Reshaping a minibinder against a DNA repair methyltransferase

The target was methylated-DNA--protein-cysteine methyltransferase from the Bacteroidota/Chlorobiota group: MDDIARSFYKSPVGILEIATSNRVIISVSFAEAEPVEVTPDEPVILECKTQLELYFNGQLKEFNLPLKPSGSEFQKKVWEQLLKIPYGTIVSYEYIARKLGDAGSIRAVGMAYNKNRIPIIIPCHRVVGKNGEMIGYGGGIWRKKWLLQHERKFSAVKQMELFNID

The starting binder had 81 residues: MDELLKDLNLSPLKRSALKVVLFQADVSRGGKLDKKSIKVIKKAIKKITSKSKKQRRKGFRILAKEFGIEETVKKYRPAFD

The predicted pose of the binder on its target:
Amino acid sequence: MDDIARSFYKSPVGILEIATSNRVIISVSFAEAEPVEVTPDEPVILECKTQLELYFNGQLKEFNLPLKPSGSEFQKKVWEQLLKIPYGTIVSYEYIARKLGDAGSIRAVGMAYNKNRIPIIIPCHRVVGKNGEMIGYGGGIWRKKWLLQHERKFSAVKQMELFNID
Amino acid sequence: MDELLKDLNLSPLKRSALKVVLFQADVSRGGKLDKKSIKVIKKAIKKITSKSKKQRRKGFRILAKEFGIEETVKKYRPAFD
């Protein structure tokens, strides 16, 4: 019997509904309104909210949270590659397909990309078309643009300010 | 890539910056780094983690030239200045 918990976080890209199963994060969803029924926050949800706050403040560059998104073995391999994309960088769908050993699977990568259960934390927003095209995003292109712009703003300037760099 | 950074005593900022640079080196080779490329990266990392500013800049120049990632190096090298 799974121990399901649900909570939410108000963010600059809207309300994020967080769900866990057995103290592991299984989904983050873009919601239109605050959920009516939420469970008391368990430690993993509190930590997730803390990291989301730090991410949106430009202070967190890498999430460290237990994740268990449901999906096929191929989908999980795609999501694992997404997790390796550093903050403030972008790659193409072709790059992801190549890391999986089959450049002919760009379409399959795109389909797995669209099934990401845990956006933001699994950073699918960092994958774009070959010429920088914003091909798609499960939460809408405006959220993808916002997230990329946010990461670009804090990736170099914030680091330079901390080190007083020329 | 994480194995190359595992034992380095770097601040979170320096570690993050170096991760980005090494990630882009991997991207430049289509996600496949051969043994020669890994050897170049190890040589560069040794210089990047030295006490000498001159050596640190040399290490980043090695990565920029070898992998064609001059713009990435320009953006992130300052974390080591």
């Amino acid at each position: 019997m799974d121990d399901i918990a649900r909570s939410f976080y108000k963010s600059p890209v809207g309300i994020l509904e967080i769900a866990t199963s057995n103290r592991v994060i299984i989904s983050v969803s873009f919601a239109e309104a605050e959920p009516v029924e939420v469970t008391p926050d368990e430690p993993v949800i509190l930590e997730c909210k803390t990291q989301l706050e730090l991410y949106f403040n430009g202070q967190l560059k890498e999430f460290n949270l237990p994740l268990k998104p449901s999906g096929s073995e191929f989908q999980k391999k795609v999501w694992e590659q997404l997790l390796k994309i550093p903050y403030g960088t972008i790659v193409s769908y072709e790059y992801i397909a190549r890391k999986l050993g089959d450049a002919g699977s760009i379409r399959a990568v795109g389909m797995a990309y669209n099934k990401n259960r845990i956006p933001i934390i699994i950073p699918c927003h960092r994958v774009v078309g070959k010429n920088g095209e914003m091909i798609g995003y499960g939460g809408g292109i405006w959220r993808k643009k916002w997230l990329l712009q946010h990461e670009r703003k804090f990736s170099a300037v914030k680091q330079m300010e901390l080190f007083n760099i020329d | 890539m994480d194995e190359l950074l595992k034992d380095l005593n770097l601040s979170p900022l320096k570690r993050s910056a170096l991760k980005v640079v090494l990630f882009q080196a991997d991207v430049s080779r289509g996600g496949k780094l051969d043994k020669k490329s890994i050897k170049v990266i190890k040589k560069a990392i040794k210089k990047i983690t030295s006490k000498s500013k001159k050596q640190r800049r040399k290490g980043f120049r090695i990565l920029a030239k070898e992998f064609g990632i001059e713009e990435t190096v320009k953006k992130y090298r300052p974390a080591f200045d």

The site combined target loop residues E62, I85, P86 and V91 with helical Y95 and K99, and the binder met it mainly through helix 2. All structures and binding effects here were computed, and would need experiments to confirm them. Each mutant was made from the best design so far, the incumbent.

V20M/K75I changed a helix 2 valine that grazed target P86 and T89, and a helix 5 lysine resting on target A156. The predicted outcome was a large loss of binding. No reliable pose emerged; methionine may have crowded the target loop, but either mutation could have been responsible.

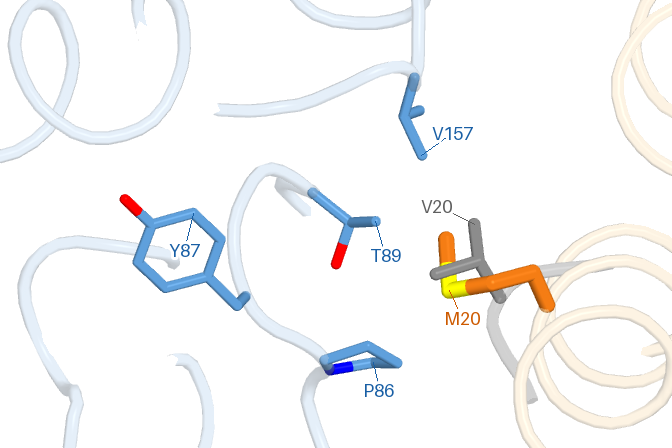
V20M is shown with target P86, Y87, T89 and V157, with the old side chain gray, the new one orange and target residues blue. The close-ups each come from a single predicted structure, whose polar contacts are dashed; the discussion ignores those that don't recur across predictions.

D26M/A79F replaced a helix 2 aspartate that hydrogen-bonded to target Y95 and paired with target K99, plus a helix 5 alanine without steady contact. The modelled hold on the target became much looser. The binder found no definite placement, perhaps because methionine could not answer the lysine's positive charge.

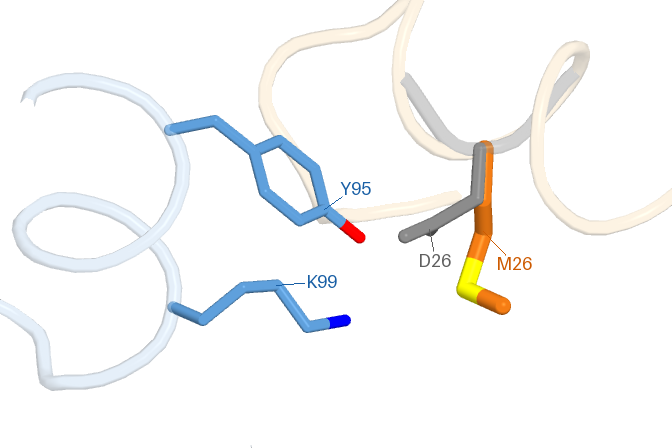
D26M is overlaid on the earlier pose, with target Y95 and K99.

V20F/V27F enlarged two helix 2 valines, one brushing target P86 and T89, the other lying against target Y95. With these in the binder, predicted affinity fell sharply. The docking became uncertain, suggesting too little room for a rigid ring at one or both positions.

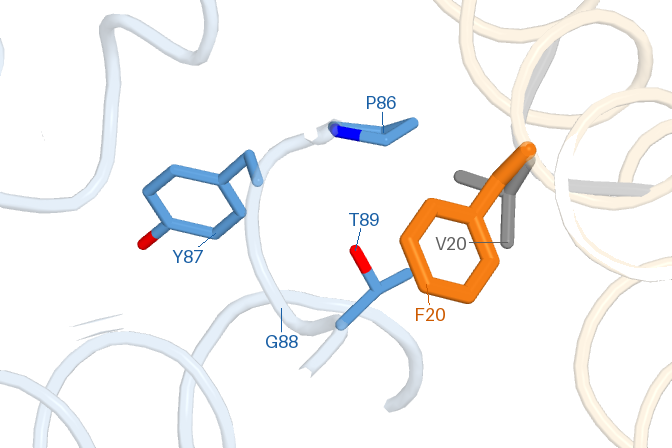
V20F is overlaid on the earlier pose, with target P86, Y87, G88 and T89.

D26E/G30D lengthened the acid bound to target Y95 and K99, and replaced a loop glycine that skimmed target Y95 and R98. There was reason to expect stronger binding, and this mutant became the incumbent. Binder E26 kept the salt bridge to target K99, while D30 formed another with target R98. That added charge pair plausibly outweighed target Y95 losing both its hydrogen bond and its contact with binder F23.

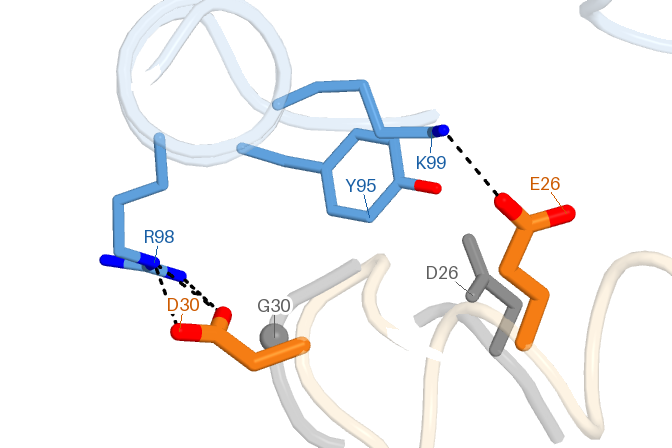
D26E/G30D is shown with target Y95, R98 and K99.

K19R/D30Q/K75G altered a helix 2 lysine paired with target E62, the aspartate paired with target R98, and a lysine now just reaching target S155. Computationally, this mutant bound favorably compared with the incumbent and replaced it. Binder R19 lay against target E62 and P86 and hydrogen-bonded to the target L83 backbone, while Q30 both leaned on and hydrogen-bonded to target R98. Binder G75 had no steady contact. Elsewhere in the binder, R15 paired with target E62, V20 settled onto target P86, and F23 regained target Y95. Arginine's reach and multiple hydrogen-bond donors may have seated the helix better, though no mutation was tested alone.

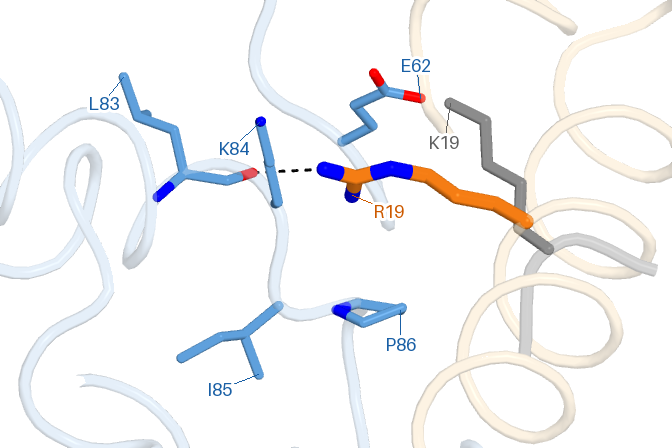
K19R is shown with target E62, L83, K84, I85 and P86.

K14Q/I45L changed residues in helices 2 and 3, neither in steady contact with the target. The computed outcome was a large loss of binding. The replacements also stayed clear, yet binder R15 lost its bridge to target E62, and R19 its bond to target L83. A subtle change in helix packing was possible, but the contacts did not reveal the cause.

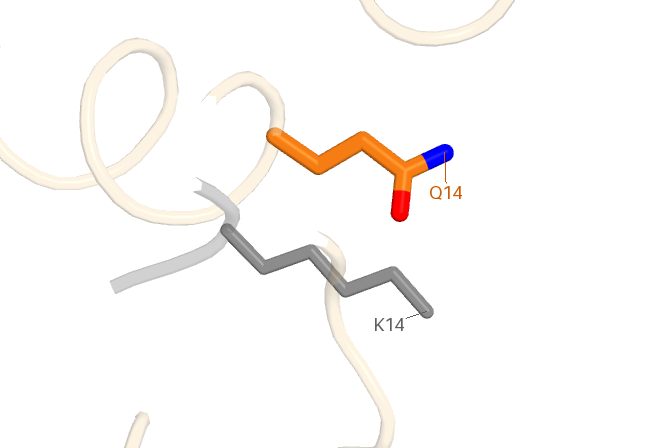
K14Q is shown with no target residue close enough to draw.

L13E/I62E put acids at binder positions in helices 2 and 4 that lacked steady target contacts. The predicted hold was tighter, making this the new incumbent. Neither glutamate engaged the target consistently, so contacts did not explain the gain. Reducing the binder's positive charge near a lysine-rich site may have helped.

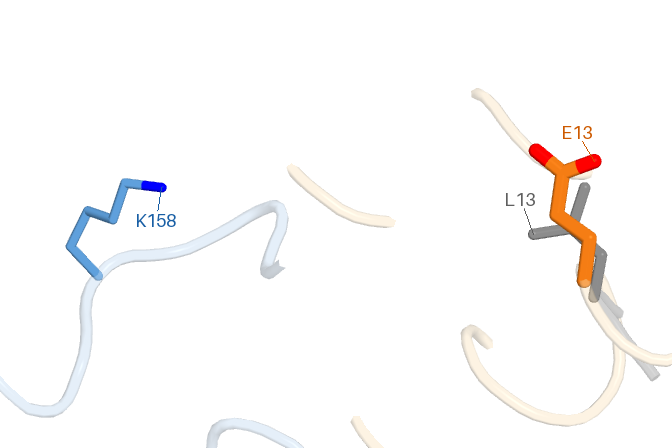
L13E is shown with target K158.

V20W/G31Y replaced the valine nestled against target P86 and T89, and a loop glycine whose backbone hydrogen-bonded to target K99. With these aromatics introduced, computed affinity dropped steeply. No dependable pose remained. Tryptophan may have overfilled a tight space, or the binder loop may have needed glycine's backbone freedom.

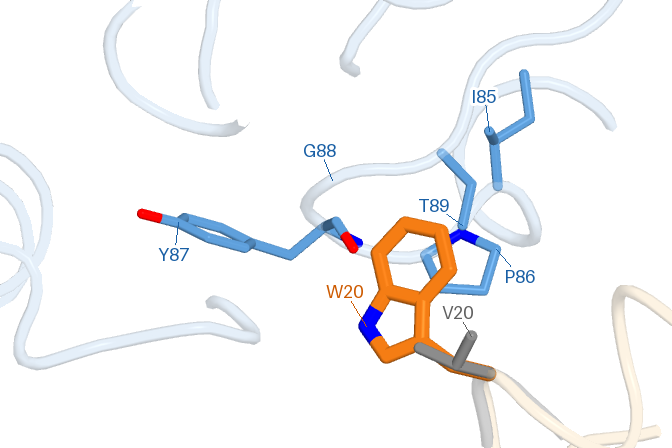
V20W is overlaid on the earlier pose, with target I85, P86, Y87, G88 and T89.

F23I/E26D removed a helix 2 ring covering target K84, I85, P86 and V91, and shortened the acid paired with target K99. There was reason to expect far weaker binding. The complex could not be placed reliably. Since aspartate had reached that lysine in the starting design, the missing ring was the likelier cause.

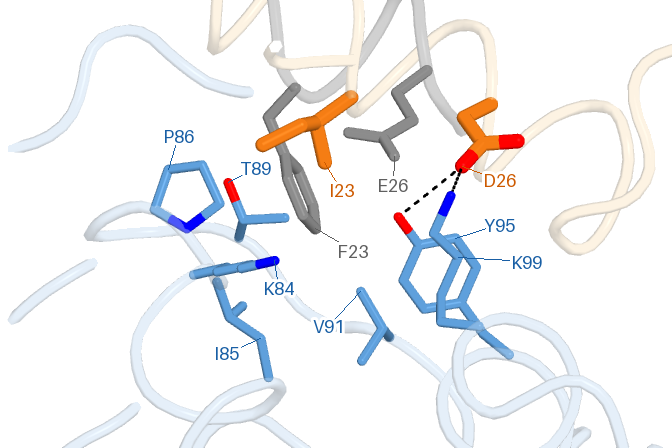
F23I/E26D is shown with target K84, I85, P86, T89, V91, Y95 and K99.

F23L/Q30N exchanged the same ring for leucine and shortened the glutamine bonded to target R98. Computationally, this mutant bound very unfavorably compared with the incumbent. Its pose was unresolved. Leucine may have lacked the ring's broad face, and asparagine the reach of glutamine.

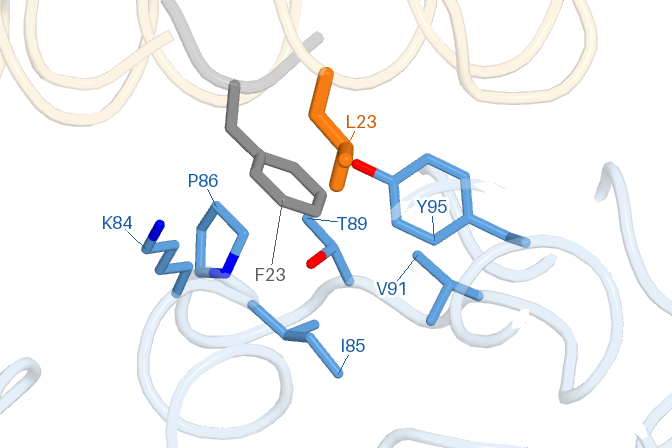
F23L is shown with target K84, I85, P86, T89, V91 and Y95.

V20A/F23M trimmed the valine on target P86 and T89, and put a flexible chain where phenylalanine covered the patch around target I85. The predicted outcome was a large loss of binding. No clear arrangement emerged, possibly because both mutations thinned the nonpolar packing around target P86.

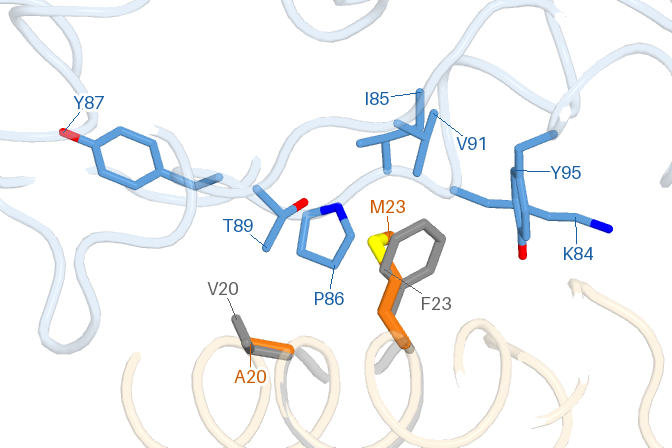
V20A/F23M is overlaid on the earlier pose, with target K84, I85, P86, Y87, T89, V91 and Y95.

Q30G/K32E/Y76E changed the glutamine holding target R98, a loop lysine grazing that arginine, and a helix 5 tyrosine lying on target A156 and V157. The modelled hold was much looser. Binder G30 only brushed target Y95 and R98, and neither new glutamate made steady contact. The pose shifted, bringing binder E13 onto target L162 and binder K14 onto target L162 and F163, while V20 left target P86 and F23 left target K84. Removing two supports probably let the binder slide.

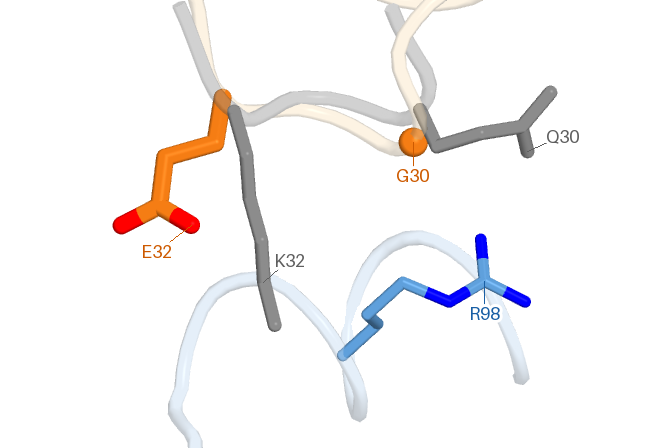
Q30G/K32E is shown with target R98.

S16N/F23W/Y76R altered a helix 2 serine against target K61, the ring over target I85 and its neighbors, and the tyrosine on target A156 and V157. With these in place, predicted affinity fell markedly. There was no trustworthy pose to inspect. Tryptophan may have been too bulky, or arginine ill suited to a nonpolar patch.

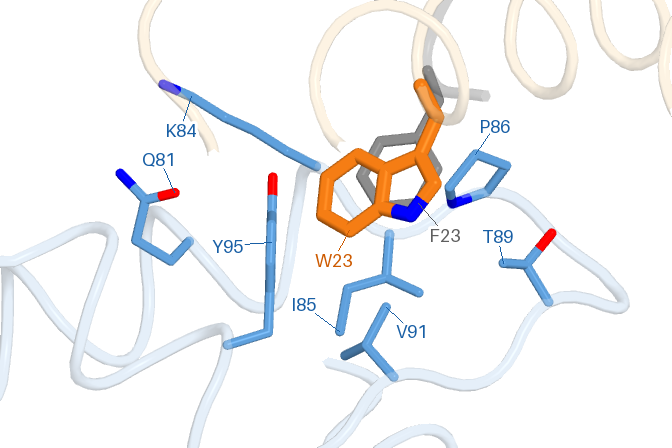
F23W is shown with target Q81, K84, I85, P86, T89, V91 and Y95.

R19L/K32M/Y76D replaced the arginine contacting target E62, L83 and P86, the lysine skimming target R98, and the tyrosine on target A156 and V157. Much weaker binding was to be expected. The binder's position was uncertain, plausibly because leucine's side chain could not donate a hydrogen bond and aspartate put charge against nonpolar residues.

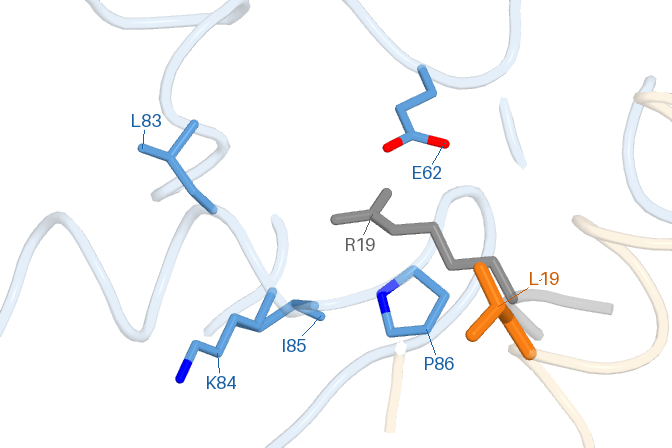
R19L is shown with target E62, L83, K84, I85 and P86.

R19K/Q24R reverted the arginine bonded to target L83 and replaced a helix 2 glutamine that lightly touched target T89. Computationally, this mutant bound far less favorably than the incumbent. Binder K19 paired with target E62, and R24 only grazed target I90 and Q159. Binder R15 lost target E62, and S16 lost target K61. Lysine may have competed with binder R15 for the acid, suggesting that charge alone was insufficient at position 19.

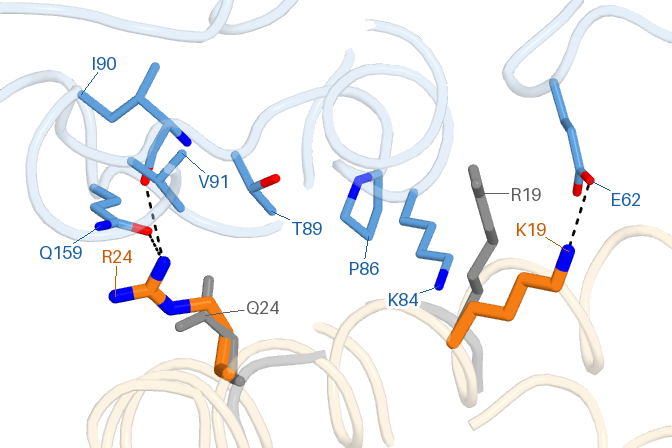
R19K/Q24R is shown with target E62, K84, P86, T89, I90, V91 and Q159.

The best design carried L13E/K19R/D26E/G30Q/I62E/K75G, with a confidently modelled interface and far better predicted binding than the start: MDELLKDLNLSPEKRSALRVVLFQAEVSRQGKLDKKSIKVIKKAIKKITSKSKKQRRKGFRELAKEFGIEETVKGYRPAFD

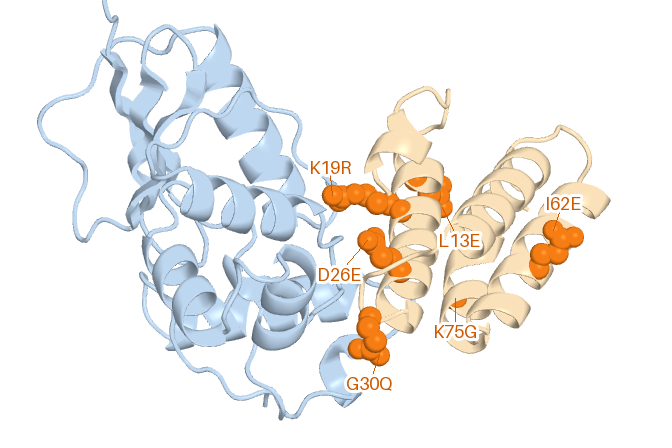
The final complex is shown with the target pale blue, the binder pale orange and side chains differing from the start as orange spheres.

The predictions favored a binder with a closely fitted nonpolar center: F23 on target K84, I85, P86 and V91, flanked by compact V20 on target P86 and T89 and V27 on target Y95. Around it they favored R19 reaching the target L83 backbone, positive R15 opposite target E62, small S16 against target K61, and acidic E26 opposite target K99. Polar Q30 on target R98, the G31 backbone on target K99, and aromatic Y76 on target A156 and V157 completed the binder's interface. They disfavored mutants that resized binder V20, replaced its F23 or R19 even conservatively, removed the acid at 26, or put charge at 76. Because mutations always came in groups, each single-position preference remained an inference.